Client: My target is a bacterial IS200-family transposase: MDNASIAHTRWNCTYHIVFIPKYRRKIMYGETKKDIVEILKKLCEMKQITLIEGKVCKDHVHMYIAIPPKLCVSECMAYLKGKSALMLFDRHPEYRSRWGERHFWARGYYVATVGNVNEDTIIEYIRQQEESDKLEDGRK

My starting nanobody is: DVQLQASGGGSVQAGGSLRLSCVASQNIDDFFIVGWYRQVPGSQRERVALILDFKTEYAGSVEGRFTISRDNAKNSIYLQMNNLKPEDSAVYYCRAASSRSYWGQGTQVTVSS

Predicted complex (target, then binder):
């Protein structure tokens, strides 16, 4: 029984999470979408994060996941976003040149526990993040 | 500019059924949040049913009686309302949203005892 010490601890830490590409770029389709789906599934498996359901759309990722108690949401999100960006750039080196960015994903994310999804907050997160990215462009 | 046209309201006796429809002027695939809300005069507009990508959510008062669906090919959002109660009487509004929200004009539902 692998992880017997963890298996003796019952937990139900499930979350709805939404995050978007930098600038809310509509780029997650075709082979890029397939790669992102594969990468996120692999990363979840490696950290024992249960991917209950997920969808990669052109301009956002929505995940319904169970996170083990030893990993807080912020650590989980830093891992998923950070590692997925690196693995995606390894598969598509041209993205580094084309986008000119170290970060594939916008900063931040929306998170809610089961039963506490607030659609107005998601809409505001998306709007604010897109505006924040435009302000970064305008600084230089 | 996105326009939403709600229809299907009417008067029905308690225990009856109605099906609300909402037709969008453009492809609703662009909106990952769609829903139905209702408002009684003098009260706040309240969520009735929501689709967020793969997740549906219902107000507790309608769960098991109402079913939200969408038909992207017809740019339409539906609300099937069964076993209607007088408390369900309200103006029902459809919504489509991503970074902005668009609302339908509303359709009146009246349930008599």
């Amino acid at each position: 029984m692998d992880n017997a010490s963890i298996a003796h601890t019952r937990w139900n830490c499930t979350y709805h999470i939404v995050f978007i590409p930098k600038y809310r770029r509509k780029i997650m389709y075709g082979e890029t979408k397939k790669d992102i789906v594969e990468i996120l599934k692999k990363l979840c498996e490696m950290k024992q994060i249960t991917l209950i359901e997920g969808k990669v759309c052109k301009d956002h990722v929505h995940m319904y996941i169970a996170i083990p108690p030893k990993l807080c949401v912020s650590e989980c999100m830093a891992y998923l976003k950070g590692k997925s960006a690196l693995m995606l750039f390894d598969r598509h080196p041209e993205y580094r040149s084309r986008w000119g960015e170290r970060h594939f994903w916008a900063r931040g994310y929306y998170v809610a526990t089961v039963g506490n999804v607030n659609e107005d907050t998601i809409i505001e997160y998306i709007r604010q993040q897109e505006e924040s990215d435009k302000l970064e462009d305008g600084r230089k | 500019d996105v326009q939403l046209q709600a229809s299907g309201g009417g008067s029905v006796q308690a225990g009856g059924s109605l099906r609300l429809s909402c037709v969008a002027s453009q492809n609703i695939d662009d909106f990952f949040i769609v829903g139905w809300y209702r408002q009684v005069p003098g009260s706040q507009r309240e969520r009735v049913a929501l689709i967020l990508d793969f997740k549906t959510e219902y107000a507790g008062s309608v769960e098991g009686r109402f079913t939200i669906s969408r038909d992207n090919a017809k740019n339409s959002i539906y609300l099937q309302m069964n076993n209607l109660k007088p408390e369900d009487s309200a103006v029902y509004y459809c919504r489509a949203a991503s970074s902005r929200s668009y609302w339908g004009q509303g359709t009146q539902v009246t349930v008599s005892s």

How does it sit?

Consultant: The structures and binding effects here all come from evaluating computed interfaces, not from measurement. Numbering runs sequentially along each chain, without an antibody scheme.

CDR2 lies against the target's strands, where its Asp53 hydrogen-bonds to target His60 and His62 and its Phe54 covers a patch including target Tyr64. Binder Phe32 and Ile33 rest on a target helix, whose Glu119 pairs with binder Tyr37, Arg47 and Arg95. In CDR3, Ser98 and Ser99 hydrogen-bond to target Arg24.

Client: Tell me what D53L in the binder does to affinity.

Consultant: It is predicted to lower it sharply. Leucine cannot make aspartate's hydrogen bonds to target His60 and His62, which probably explains why no reliable binding arrangement emerges.

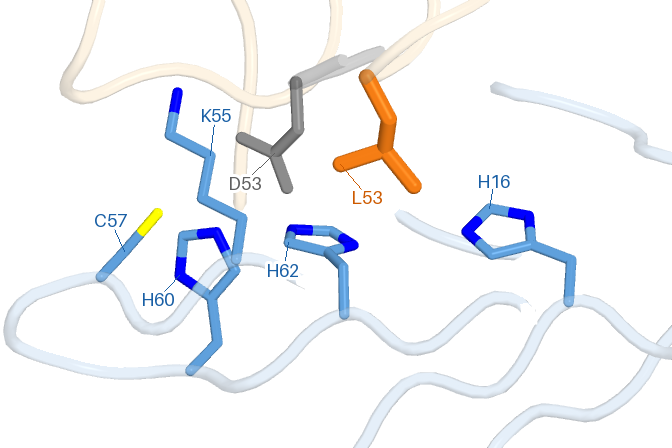
D53L near target Lys55, His60 and His62, with the old side chain gray, the new one orange and target residues blue. Dashes in these pictures mark polar contacts in a single prediction; the text goes by what most predictions agree on, which may be fewer bonds.

Client: I'm worried L50H/F54N/S98L might wreck binding. Should I be?

Consultant: Yes, binding is predicted to worsen greatly. In the reference, binder Leu50 touches target Glu119, Phe54 spreads across the strands, and Ser98 bonds to target Arg24. The mutant gives up two hydrophobic side chains and a hydroxyl, but its placement is uncertain and no single substitution can be blamed.

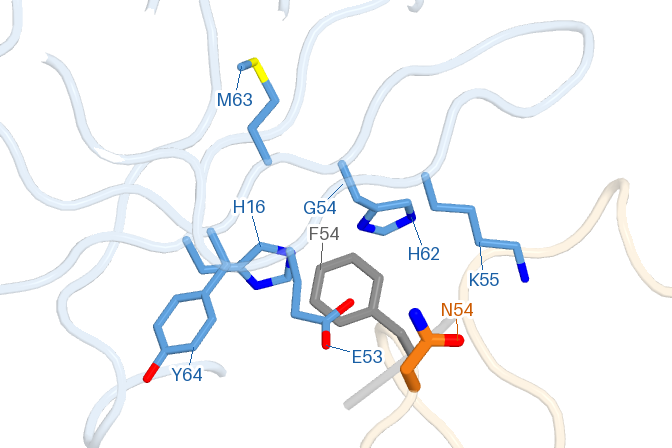
F54N beside target Glu53, Gly54, His62 and Tyr64.

Client: Gain, loss or no change from I33T/S99Y?

Consultant: A large predicted loss, with no dependable pose. Threonine adds polarity where binder Ile33 meets target Ile122 and Ile123, while tyrosine may be too bulky for Ser99's place by target Arg24 and Arg127.

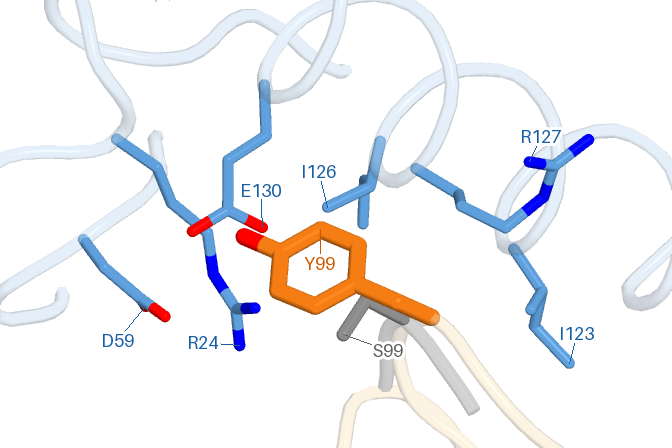
S99Y overlaid on the reference pose, near target Arg24 and Arg127.

Client: If you tried I33V/S98N, what would you anticipate for binding?

Consultant: An improvement, by the predictions. The smaller Val33 keeps target Glu119 and Ile123 but leaves Ile122, and Asn98 hydrogen-bonds to target Asp59 instead of Arg24. Binder Asp29 gains a salt bridge and a backbone hydrogen bond to target Lys55, although binder Phe32 and Leu52 lose some packing. A resettled CDR1 may be the benefit. Both substitutions carry forward in the new reference.

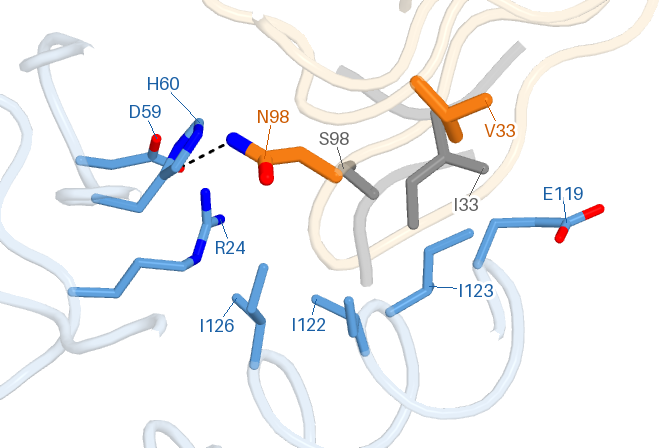
I33V/S98N with target Arg24, Asp59, Glu119 and Ile123.

Client: Tell me how F31S/R95Y affects affinity.

Consultant: Modelled affinity falls steeply, and the mutant cannot be placed reliably. Binder Phe31 only grazes target His60, whereas Arg95 forms a salt bridge with target Asp120, so the lost charge seems the likelier cause.

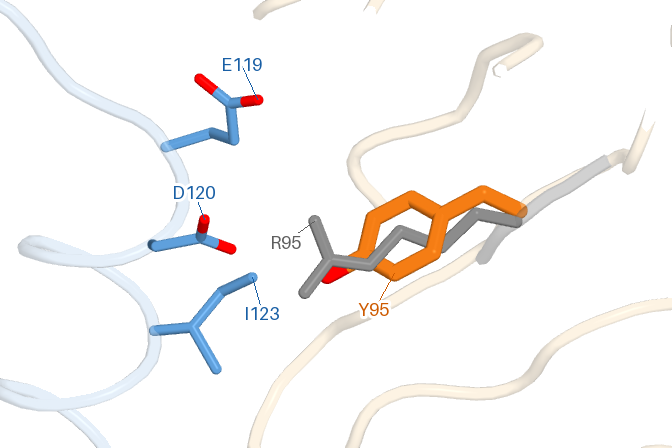
R95Y overlaid on the reference pose, near target Glu119 and Asp120.

Client: Should I worry that V33L/D53G/N98S might wreck binding?

Consultant: Yes, it is predicted to be much weaker. Leu33 keeps valine's partners, and Ser98 returns from target Asp59 to Arg24. Gly53, with no side chain, loses the hydrogen bonds to the target histidines, and CDR1 sheds contacts with target Cys57 and Lys58. Given D53L, I suspect the glycine most.

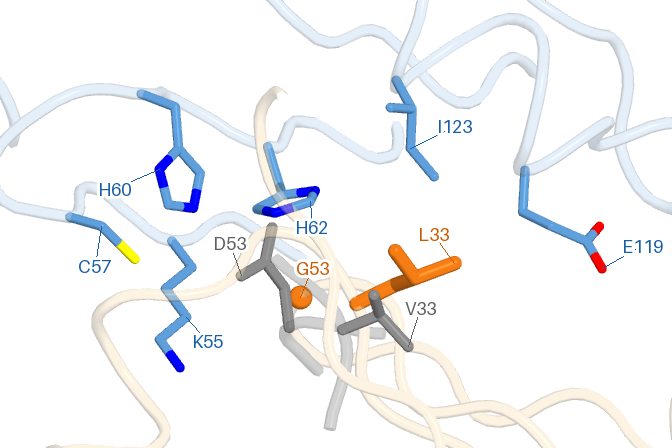
V33L/D53G with target His60, His62, Glu119 and Ile123.

Client: Gain, loss or no change from V33H/D53W/N98T?

Consultant: A heavy computed loss, without a trustworthy pose. Tryptophan replaces the carboxylate facing the target histidines, His33 brings a polar ring toward target Ile123, and Thr98 may not reach target Asp59. Any of these could contribute.

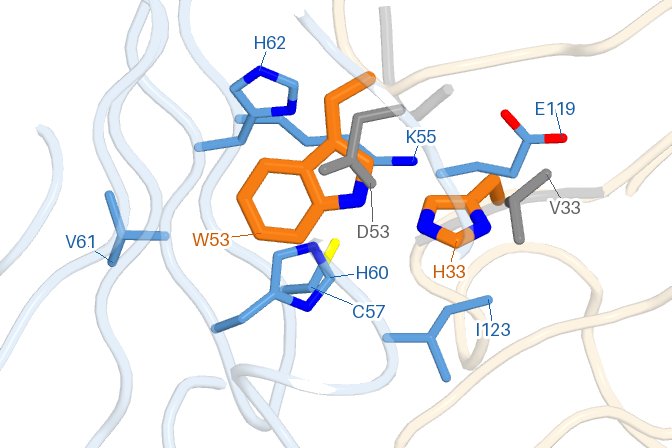
V33H/D53W overlaid on the reference pose, near target His60, His62 and Ile123.

Client: What would you anticipate from R95K/S99V?

Consultant: A steep decline in predicted binding, with the new contacts unresolved. Lysine keeps the charge facing target Asp120 but lacks arginine's broad hydrogen-bonding group. Valine removes the hydroxyl from Ser99, which bonds to target Arg24. Either might matter.

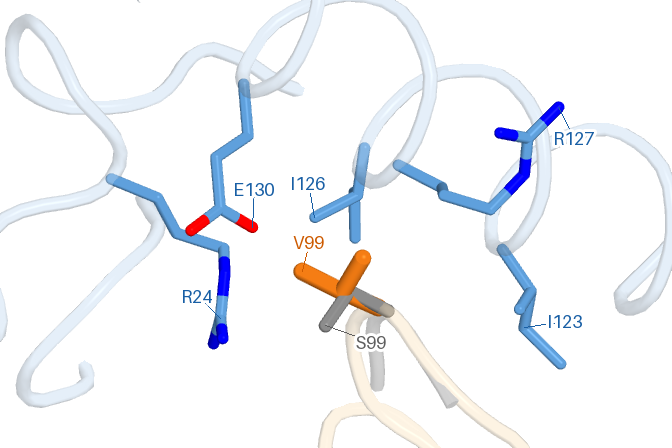
S99V overlaid on the reference pose, near target Arg24, Ile126 and Arg127.

Client: Tell me what D53E/K55R/S99V does to affinity.

Consultant: It should lower it greatly, as modelled. Charges are preserved, but Glu53 may be too long for the site at target His60 and His62, and Arg55 is bulkier than the binder lysine lying against target His16. Ser99's hydroxyl goes too, and there is no credible pose to help separate these effects.

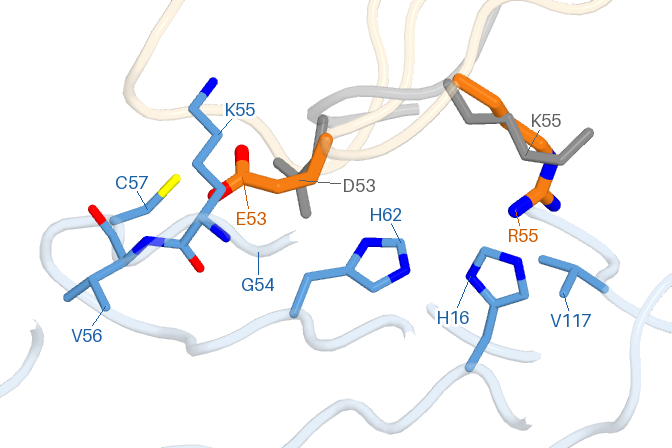
D53E/K55R overlaid on the reference pose, near target His16, Lys55 and His62.

Client: I'm worried about binding with R95K/R100W. Should I be?

Consultant: Yes, a large drop is predicted. Yet Lys95 still bridges to target Asp120, and Trp100 rests against target Arg127, where Arg100 merely brushed target Ile123. Binder Asp30 and Val33 lose contacts while others appear, so the contacts don't readily explain the drop.

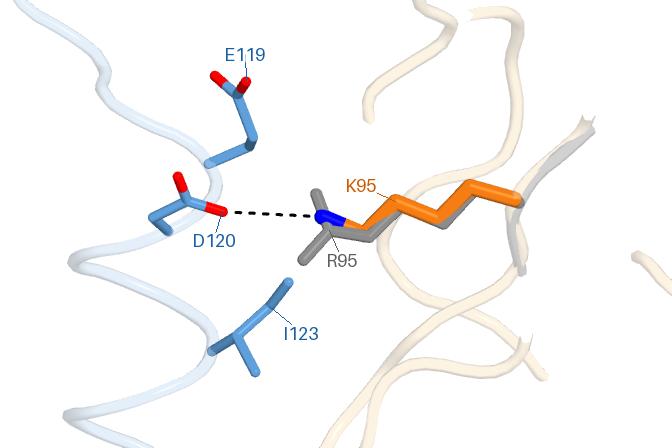
R95K with target Glu119, Asp120 and Ile123.

Client: Gain, loss or no change from K55H in the binder?

Consultant: A large expected loss. Binder Lys55 lies against target His16, and with histidine there the complex has no convincing arrangement. Lysine's reach, flexibility or charge may matter more than that modest contact suggests.

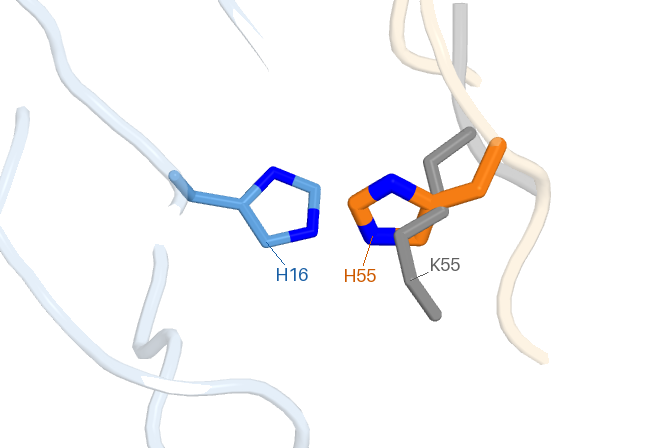
K55H overlaid on the reference pose, beside target His16.

Client: If you tried D29S/V33L/E57Q, what would you expect?

Consultant: Better predicted binding. Ser29 gives up the salt bridge to target Lys55 but keeps the backbone hydrogen bond, and binder Asp53 now pairs with that lysine. Leu33 retains target Glu119 and leaves Ile123, which binder Phe32 picks up. Gln57 skims target Val117, where glutamate had no lasting contact. Removing negative charge might suit the nearby acidic helix, but no substitution is isolated. This mutant becomes the reference.

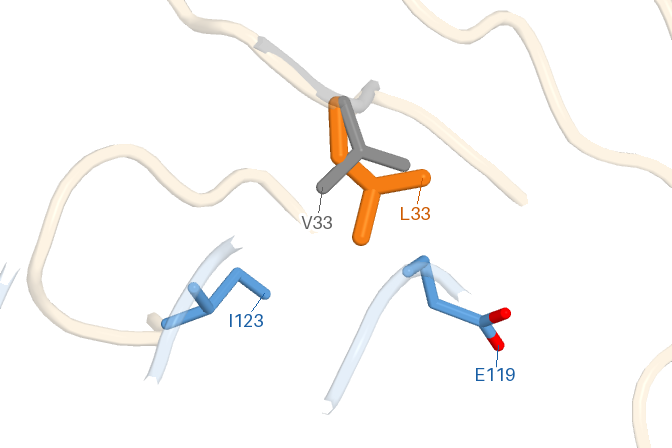
V33L with target Glu119 and Ile123.

Client: Tell me what F32L does to affinity.

Consultant: It raises predicted affinity. Leu32 keeps target His60 and Ile122, dropping the ring's contacts with Glu119 and Ile123. Binder Leu52 shifts from target Glu119 to His62 and Ile122, so the smaller side chain may let CDR1 and CDR2 fit better between strand and helix. F32L joins the reference.

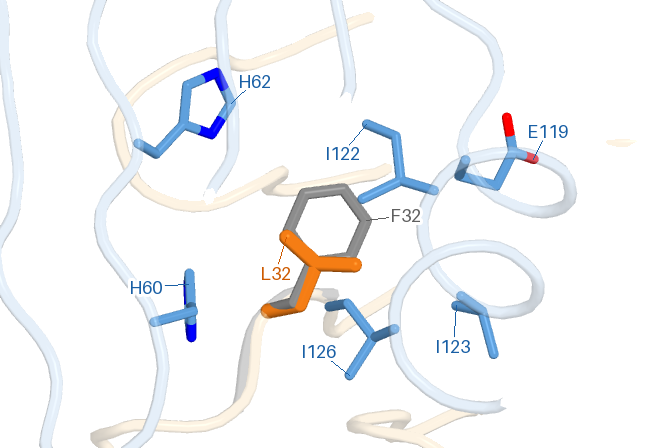
F32L with target His60, His62, Ile122 and Ile123.

Client: Might L32T/L33R wreck binding?

Consultant: Yes, it is predicted to be far weaker, with no settled pose. Threonine offers target His60 and Ile122 less hydrophobic surface than Leu32. Arginine could in principle pair with target Glu119, which Leu33 touches, but may not fit there.

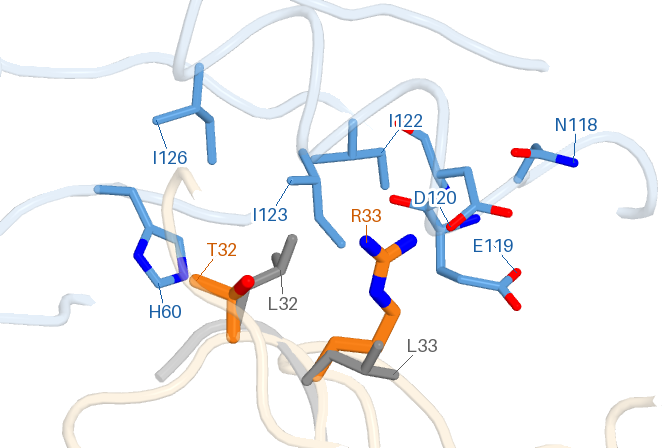
L32T/L33R overlaid on the reference pose, near target His60, Glu119 and Ile122.

Client: Gain, loss or no change from L32V/R95G?

Consultant: A large modelled loss, and the mutant's placement is doubtful. Valine may fall short of leucine's partners, target His60 and Ile122, while glycine cannot form the salt bridge to target Asp120.

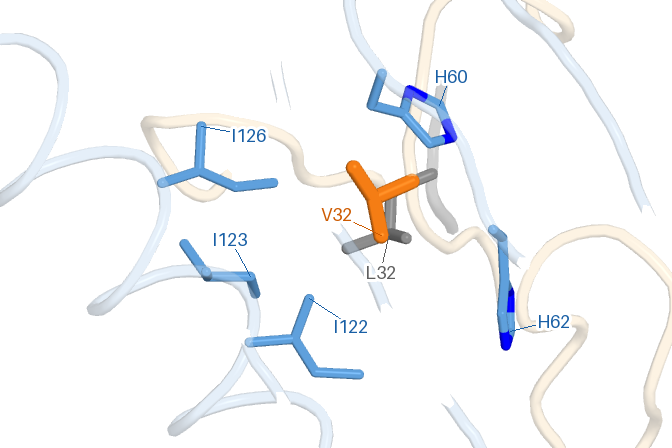
L32V with target His60 and Ile122.

Client: Which design is best overall?

Consultant: The one carrying D29S/F32L/I33L/E57Q/S98N, predicted to bind far better than the start, with a confidently modelled interface: DVQLQASGGGSVQAGGSLRLSCVASQNISDFLLVGWYRQVPGSQRERVALILDFKTQYAGSVEGRFTISRDNAKNSIYLQMNNLKPEDSAVYYCRAANSRSYWGQGTQVTVSS

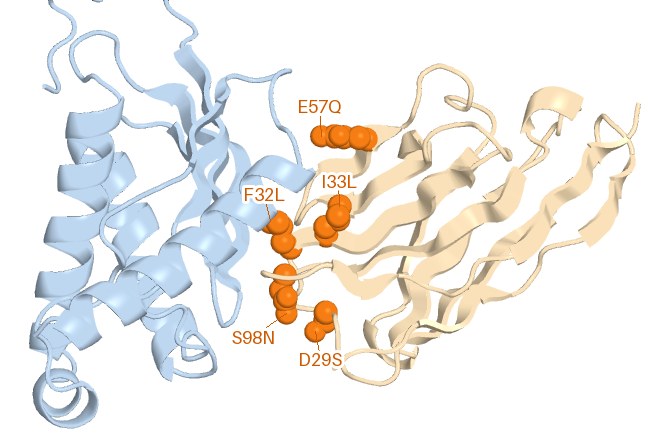
The final complex, with the target pale blue, the binder pale orange and side chains that differ from the start as orange spheres.

Client: So what does this target want from a binder?

Consultant: On the strands, the predictions favor a short carboxylate at binder position 53 for target His60 and His62, and binder Lys55 against target His16. Single substitutions support both. Aromatic Phe54 also appears to carry this patch, though its replacement comes only alongside others.

Between strand and helix, they favor medium-sized hydrophobic side chains, with binder Leu32 and Leu52 on target Ile122 and an aliphatic residue at binder position 33. The acidic target Glu119 and Asp120 are met by binder Tyr37, Arg47 and Arg95, and target Arg24 by the small, polar Ser99.

They argue against replacing binder Asp53 or Lys55. Mutants that alter Phe54, Arg95 or Ser99, or make positions 32 or 33 polar, also fare badly, though always with other substitutions present. Even swaps that preserve charge should not be assumed safe.